Substitutions in a helical minibinder against a Diploptera punctata MD-2-related protein

The starting design was a three-helix minibinder of 89 residues, modelled with its second and third helices against the strands and loops of the MD-2-related lipid-recognition domain-containing protein from Diploptera punctata. All structures were computed, and every change in binding reflects a prediction about the interface rather than a measurement.

Target sequence: MKGNFSAFLVAILTGLSSVKATPYEVCTSPDFPEPADLRVTDCEETPCNFHRGKDVYAEVDFMPPQDMTKLTPWVQATVLGGTVNYTLPEQDGCKTLKEGQECPLKKDEKYTFVLDLPILKAYPKVSLFVQLTLLDGDTQEAVACFKIEGKVK

Starting design: GNNEKFQKILEIFMKIVKIMKEILKKKKKKGDDEQDELEDELEAFYFVAEQMYEQGEQGQFSEQQQEQQLQYMIYRLEKFFQRLLKLLQ

Folding the sequences together gives this model.
């Protein structure tokens, strides 16, 4: 078998293609599964800048561990030791998948959830952690989770 | 249940922070980055306490979550007080 130029090239390109991924913290206590990838717009390094009056936009790739008909996003913000829930304007995660994707979701296929998080002008200028957990809406099982540090400007 | 205790403690936290903000406002020096940062953090703490109060009324926190969150907030309040004392010297 000839040395696989494609396999060697894929290994190099896989390392290079991670340049646009946004680093994140894994969710522990409880341990939730990681996303397949996270891309926060205008954020290649944390803390991400969250500008008041603008939305934070992110794409979250994930692979359901089972067939799913309902997808529920759960957003939490932790500020100075206090954790609060944030209710997204659209609470049905099936409606905020990337264009061309819809529920039901098939096991082990890759889907992209689009997070659009408004940062209001009234928000204080502080650092916070944003946790997004994607839940199976029927079982309440977490299928992807990440935490990311942001700084409100 | 325990929501009543949680809500009362959060109200006390908000009152303490309001007093700290008023003290800091009276001692404000223009262009002091440390003072400006403390003001922003006190405002954020107050905002979070208000949100926790509202969400607690809706039953969004377990007893364990309530206890853990209050302990973290007490620790943060102690740190705010220490920073305020330093600025008043």
């Amino acid at each position: 078998m000839k040395g696989n130029f494609s396999a060697f090239l894929v290994a190099i390109l896989t390392g290079l293609s991670s340049v646009k991924a946004t680093p994140y913290e894994v969710c522990t206590s409880p341990d939730f599964p990681e996303p397949a990838d996270l891309r926060v717009t205008d954020c290649e390094e944390t803390p991400c800048n969250f500008h008041r009056g603008k939305d934070v936009y992110a794409e979250v790739d994930f692979m359901p561990p089972q067939d799913m008909t309902k997808l529920t996003p759960w957003v939490q913000a932790t500020v100075l030791g206090g954790t609060v829930n944030y209710t997204l304007p659209e609470q049905d995660g099936c409606k905020t998948l990337k264009e061309g994707q819809e529920c039901p979701l098939k096991k082990d296929e890759k889907y992209t959830f689009v997070l659009d998080l408004p940062i209001l002008k009234a928000y204080p200028k502080v650092s916070l952690f944003v946790q997004l957990t994607l839940l199976d809406g029927d079982t309440q099982e977490a299928v992807a989770c990440f935490k990311i540090e942001g700084k409100v400007k | 249940g325990n929501n009543e205790k949680f809500q009362k403690i959060l109200e006390i936290f908000m009152k303490i922070v309001k007093i700290m903000k008023e003290i800091l406002k009276k001692k404000k020096k223009k262009g002091d980055d440390e003072q400006d940062e403390l003001e922003d953090e006190l405002e954020a703490f107050y905002f979070v306490a208000e949100q926790m109060y509202e969400q607690g009324e809706q039953g969004q926190f377990s007893e364990q979550q309530q206890e853990q969150q209050l302990q973290y907030m007490i620790y943060r309040l102690e740190k705010f007080f220490q920073r305020l004392l330093k600025l008043l010297q």

Helix 2 supplied most of the contacts. Its Asp40, Glu43, Ala44 and Phe47 lay against the target loop from Tyr123 to Val126, while its Glu41, Val48, Gln51, Met52 and Gln55 followed the target stretch from Val79 to Asn85. Binder Gln55 and the loop residue Gln60 hydrogen-bonded to target Asn85. From helix 3, Gln69 bonded to the backbone of target Thr83, Tyr72 rested on target Gly81, and Arg76 met target Leu80. Below, target residues are marked as such, and all others belong to the binder.

The first substitution, R76S, was predicted to give stronger binding. Arg76 had leaned against target Leu80, whereas the short serine hydrogen-bonded to that residue's backbone. Phe45 and Phe80 also gained contact with target Leu80, and Met73 with target Gly82. Removing a long, charged side chain may have let these hydrophobic groups settle closer. This design became the running best.

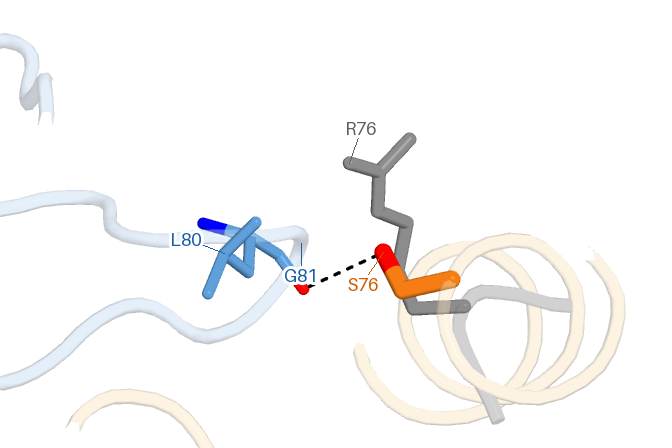
R76S beside target Leu80 and Gly81, with the old side chain in gray, the new one in orange and target residues in blue. Here and below, any dashes link polar atoms that lie close in one sampled model; only those that persist from model to model count as bonds in the text.

Relative to the running best, E41K with Y72W made the predicted interaction stronger. Lys41 lay against target Leu80 as the glutamate had, despite the reversed charge. Trp72 extended the tyrosine's coverage from target Gly81 to Gly82 and hydrogen-bonded to the backbone of target Leu80. Glycines leave the backbone exposed, offering a flat surface for a ring, although neither substitution could be credited separately. Phe45 and Met73 lost their new contacts. Both substitutions were carried forward.

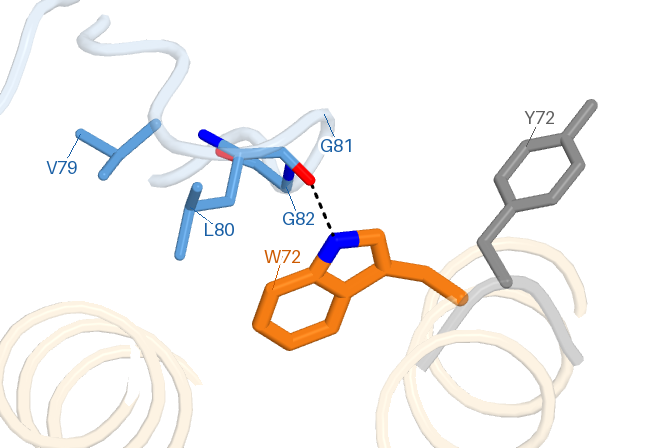
Y72W with target Val79 to Gly82, the old binder laid onto the new pose.

For E43D, V48L and F80A together, the computed result was poorer binding. Position 43 only grazed target Pro124 with either acid. Leu48 kept the valine's contacts with target Val79 and Gly82 and also reached target Val84, while Ala80 gave up a marginal contact with target Leu80. The larger leucine may have crowded a close fit, but the contacts did not identify a cause.

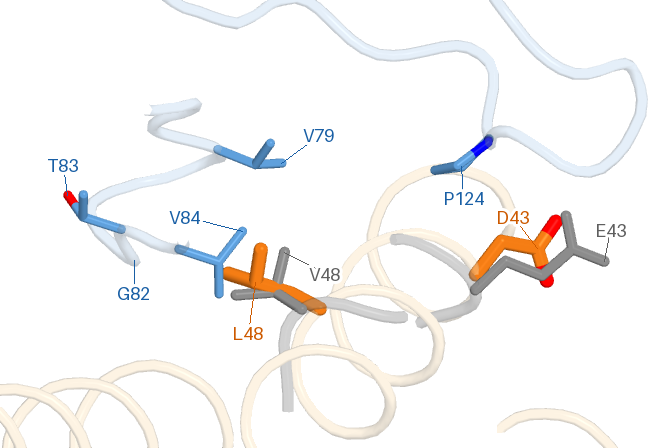
V48L and E43D with target Val79, Gly82, Thr83, Val84 and Pro124.

After F13L, F45Y and W72G, predicted binding was reduced. Position 13, in helix 1, lay outside the interface, and Tyr45 made fuller contact with target Leu80. Gly72 lacked the tryptophan's hydrogen bond and its coverage of the target glycines. Gln69 bonded to the backbone of target Thr83, but Lys41 lost target Leu80 and Met52 lost target Val84. These losses, or altered packing within the binder at position 13, could have contributed.

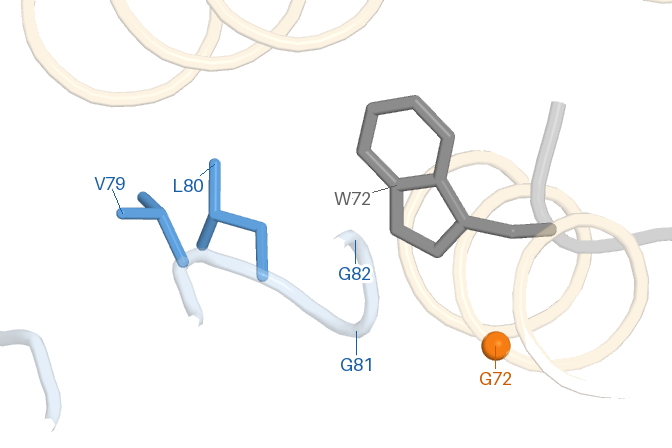
W72G with target Val79, Leu80, Gly81 and Gly82.

With Q51L, M52I and Q55D installed, the design was expected to be a far inferior binder. The original helix 2 residues had covered target Gly82, Val84 and Asn85, with Gln55 bonding to the backbone of the last. The variant could not be placed reliably on the target, so its contacts were unknown. Aspartate is shorter than glutamine and normally cannot donate a side-chain hydrogen bond, which offered one possible explanation.

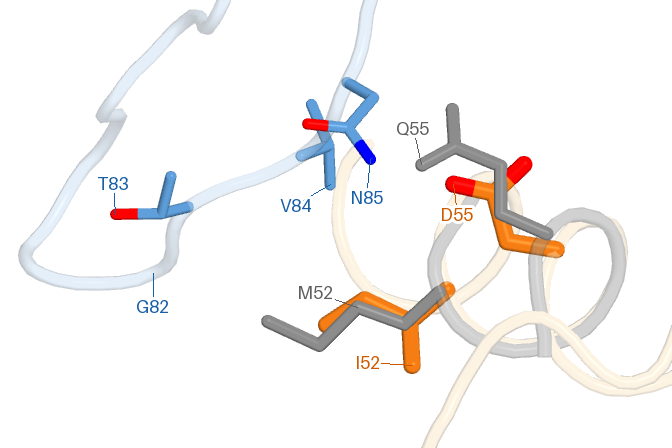
M52I and Q55D with target Gly82, Thr83, Val84 and Asn85.

K41R was predicted to make binding neither stronger nor weaker. Arginine rested against target Leu80 just as lysine had, suggesting that the contact used the hydrocarbon stem common to both. Lys41 was retained.

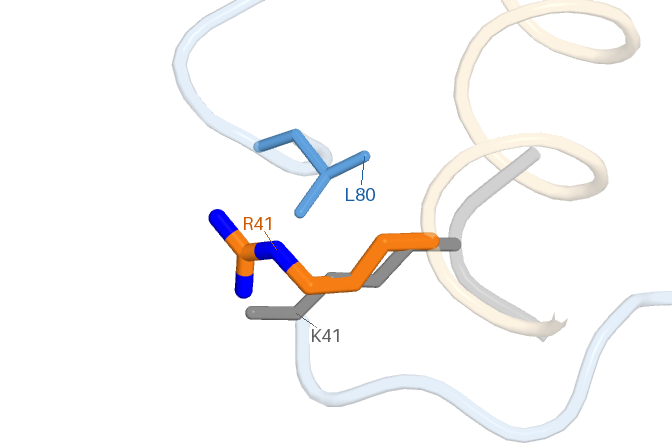
K41R beside target Leu80.

Compared with the running best, N2Q, K27H and M52L weakened the modelled interaction. Positions 2 and 27, in helix 1, stayed clear of the target. Met52 had spanned target Gly82 and Val84, but Leu52 reached only the valine. The unbranched, flexible methionine may fit this shallow surface better, though indirect effects from helix 1 were not excluded.

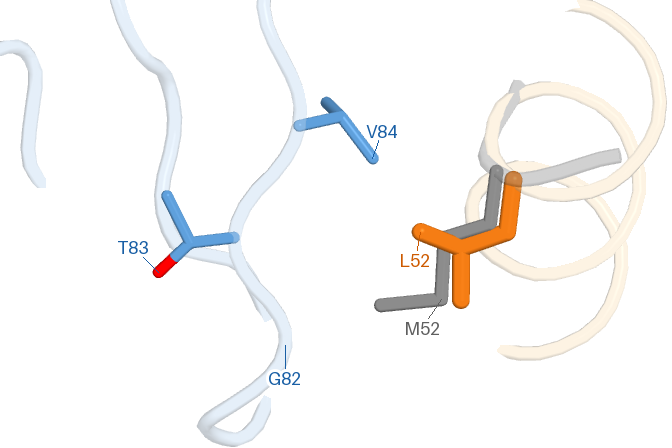
M52L with target Gly82, Thr83 and Val84.

The predicted result of Q51H with Q60K was much poorer binding. His51 preserved the contact with target Val84. In the binder's loop, Lys60 lost the glutamine's hydrogen bond to target Asn85 and merely brushed target Thr87. An amide can both donate and accept bonds with asparagine, whereas lysine only donates. That loss was a plausible cause, although the histidine could also have contributed.

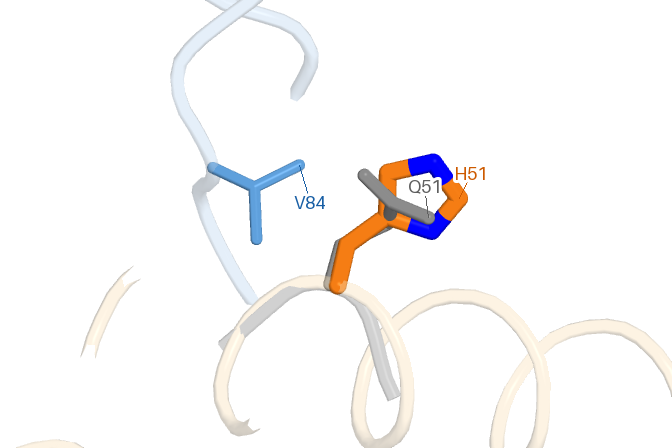
Q51H beside target Val84.

Following W72L, predicted binding was essentially unchanged. Leucine still covered target Gly81 but gave up target Gly82 and the backbone hydrogen bond. Phe47 and Met52 also lost contacts, while Phe45 regained target Leu80 and Gln69 bonded to the backbone of target Thr83. These changes may have offset one another, and the indole ring appeared dispensable. Trp72 remained in the running best.

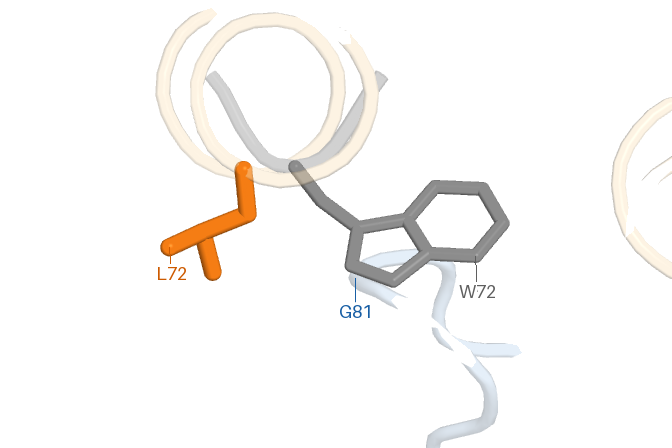
W72L beside target Gly81, the old binder laid onto the new pose.

With F45Y alone, the design was expected to be an equivalent binder. Tyrosine turned a glancing contact with target Leu80 into a fuller one without evident benefit, and it was not kept. This suggested that the earlier decline with F13L, F45Y and W72G had involved the other substitutions.

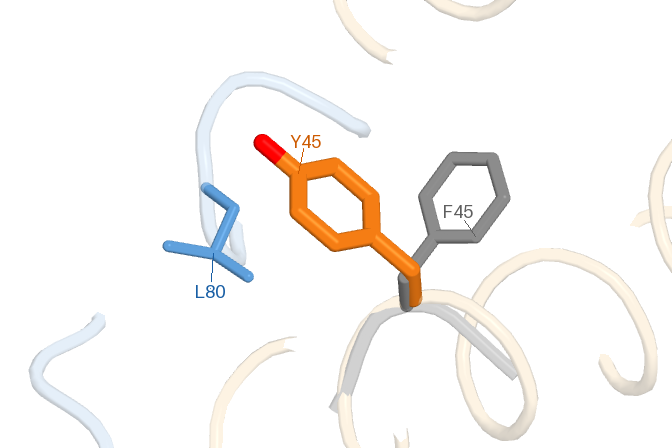
F45Y beside target Leu80.

The predicted effect of A44K with W72Y was much weaker binding. Ala44 had nestled against target Pro124 and Val126, and Trp72 had covered the target glycines, but the variant yielded no trustworthy placement. Tyrosine had been accommodated at position 72 in earlier designs, so suspicion fell on Lys44, which put a long, charged chain where a methyl group had met nonpolar residues.

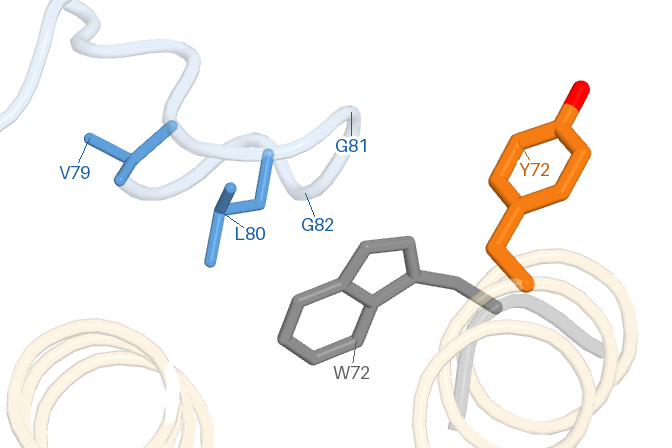
W72Y with target Val79 to Gly82, the variant laid onto the earlier design's pose.

Relative to the running best, F47L with Q51N left the predicted interaction about the same. Leu47 kept target Pro124 but lost target Tyr123, and Asn51 still met target Val84. Asp40 and Glu43 gained contacts with target Lys125 and Pro124, respectively, perhaps compensating. The shorter side chains were tolerated but not adopted.

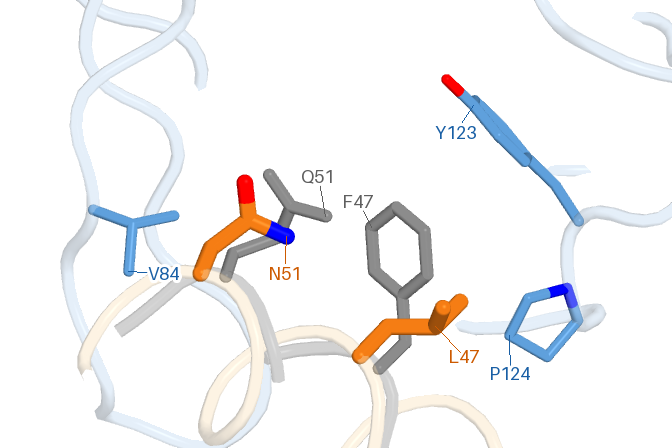
F47L and Q51N with target Val84, Tyr123 and Pro124.

For F47I, Q55L and W72R, the computed outcome was far poorer binding. Ile47 lost target Tyr123 and only skimmed target Pro124. Leu55 lay against target Val84 and could not form the glutamine's bond to the backbone of target Asn85. Arg72 retained only target Gly81. As leucines at positions 47 and 72 had tolerated similar losses, the missing bond at position 55 was a reasonable suspect, as was the new charge at position 72.

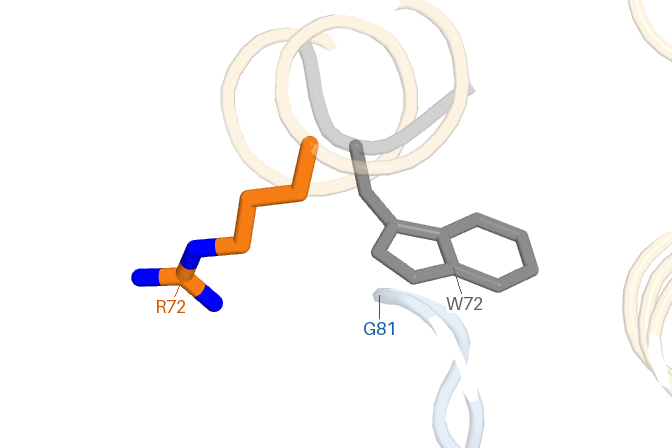
W72R beside target Gly81, the old binder laid onto the new pose.

After Q69N, W72G and F80L, predicted binding was greatly improved. In helix 3, Asn69 hydrogen-bonded to the backbone of target Thr83, which Gln69 had only grazed in the running best. Gly72 made little contact, and binder Leu80 made no lasting contact. Met73 now reached target Gly82, Phe45 target Leu80, and Asp40 target Lys125, while Gln51 left target Val84 and Phe47 left target Pro124. Smaller side chains may have let helix 3 seat more closely. However, W72G and a bond from position 69 had also occurred together in a design predicted to be weaker, so the gain could be assigned only to the combination. All three substitutions were carried forward.

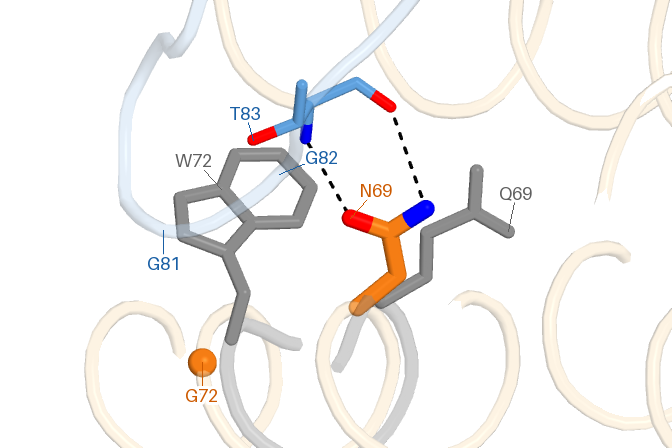
W72G and Q69N with target Gly81, Gly82 and Thr83, the old binder laid onto the new pose.

With F61Y installed, the design was predicted to be comparable to the new running best. Either ring at this loop position lay at the fringe of target Thr83, Val84 and Asn85, and the hydroxyl found no target partner. Phe61 was retained.

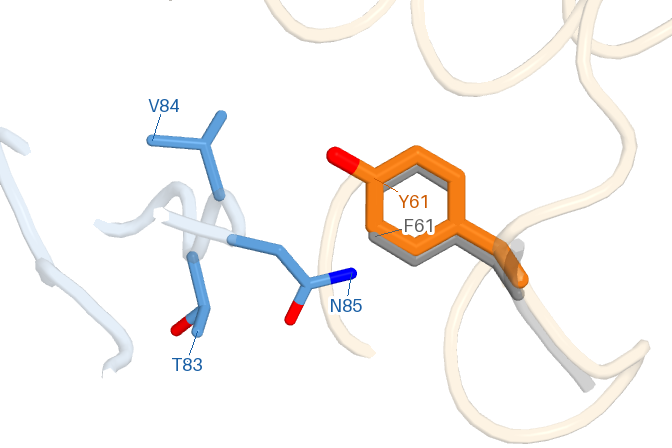
F61Y with target Thr83, Val84 and Asn85.

A44I, F61L and M73R were together expected to make binding much weaker. Ile44 added target Leu80 to the alanine's contacts, Leu61 drew away from the target, and Arg73 lost the methionine's contact with target Gly82. The binder shifted, bringing Ser76 to target Gly82 and Thr83 and breaking the bond between Gln60 and target Asn85. Bulk at position 44 may have displaced it, consistent with the A44K design, although the charge at position 73 was another candidate.

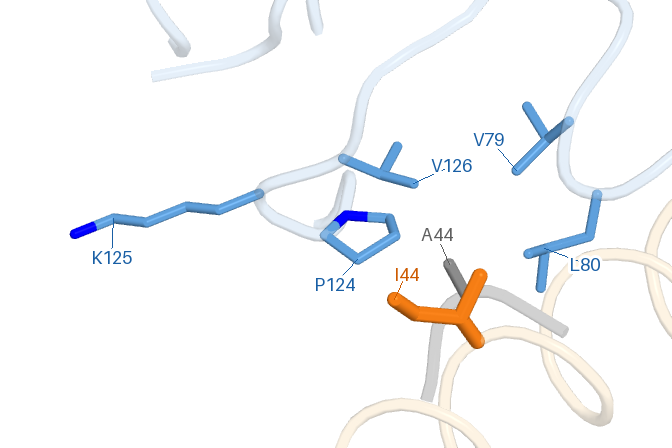
A44I with target Val79, Leu80, Pro124, Lys125 and Val126.

Against the running best, D32S, F45H and Q65E made the modelled interaction weaker. Loop position 32 lay away from the target, and Glu65 lost a faint contact with target Trp74. His45 still met target Leu80, but Lys41 no longer did, and Val48 lost target Gly82. The smaller, more polar ring may suit leucine less well than phenylalanine or tyrosine, though it was not tested alone.

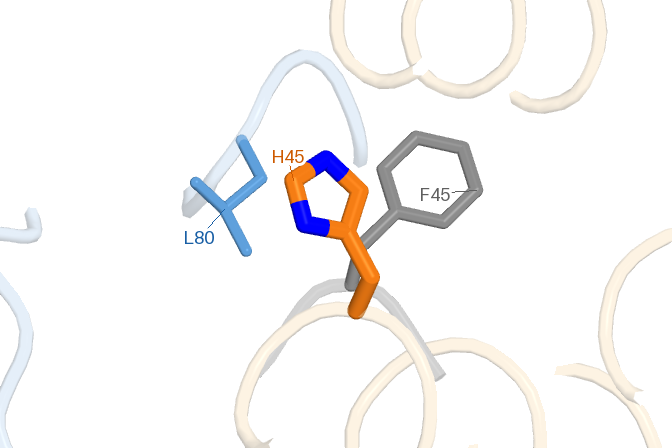
F45H beside target Leu80.

For K41Y, the prediction was that binding was unaffected. Tyr41 kept target Leu80, reached target Val126 and hydrogen-bonded to the backbone of target Ser127. The contacts did not explain why these additions brought no gain, and Lys41 was retained.

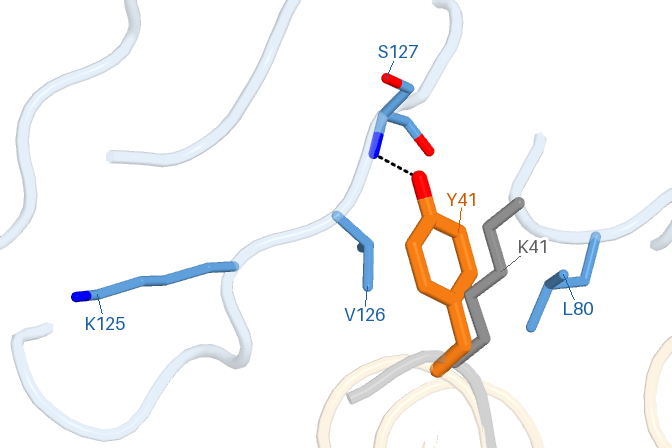
K41Y with target Leu80, Lys125, Val126 and Ser127.

The best design overall therefore carried E41K, Q69N, Y72G, R76S and F80L. Its interface was modelled with confidence, and it was predicted to bind far better than the starting design.

Final design: GNNEKFQKILEIFMKIVKIMKEILKKKKKKGDDEQDELEDKLEAFYFVAEQMYEQGEQGQFSEQQQEQNLQGMIYSLEKLFQRLLKLLQ

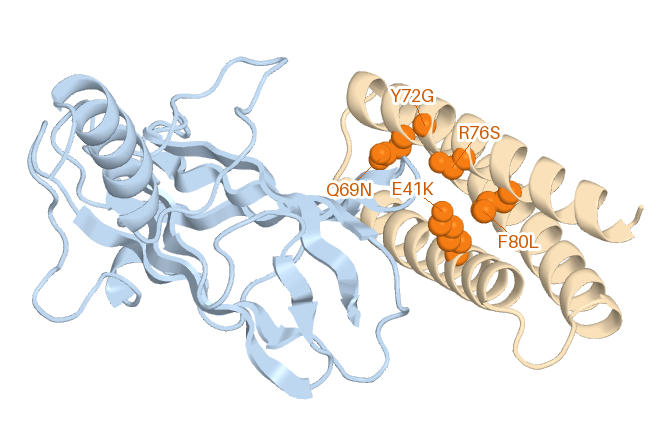
The whole final complex, with the target in pale blue, the binder in pale orange and side chains that differ from the start as orange spheres.

Overall, the predictions favored close nonpolar contact with target Val79 to Val84, bordered by hydrogen bonds from neutral polar residues. Ser76 and Asn69 bonded to the backbones of target Leu80 and Thr83, and Gln55 and Gln60 to target Asn85. Val48, Met52 and Met73 covered the surface around target Gly82, an aromatic ring at position 45 met target Leu80, and the small Ala44 fitted against target Pro124 and Val126, with Asp40 and Phe47 on the same target loop. Position 41 accepted lysine, arginine or tyrosine, position 47 tolerated leucine, and position 72 needed no large ring, with glycine favored alongside Asn69 and binder Leu80.

The predictions disfavored designs that enlarged Ala44 or Val48, replaced either methionine, or removed the amides at positions 55 and 60, although each of these changes was seen only in combination with others. They also argued against keeping arginine at position 76, or adding contacts for their own sake, since extra contacts alone did not reliably improve predicted binding.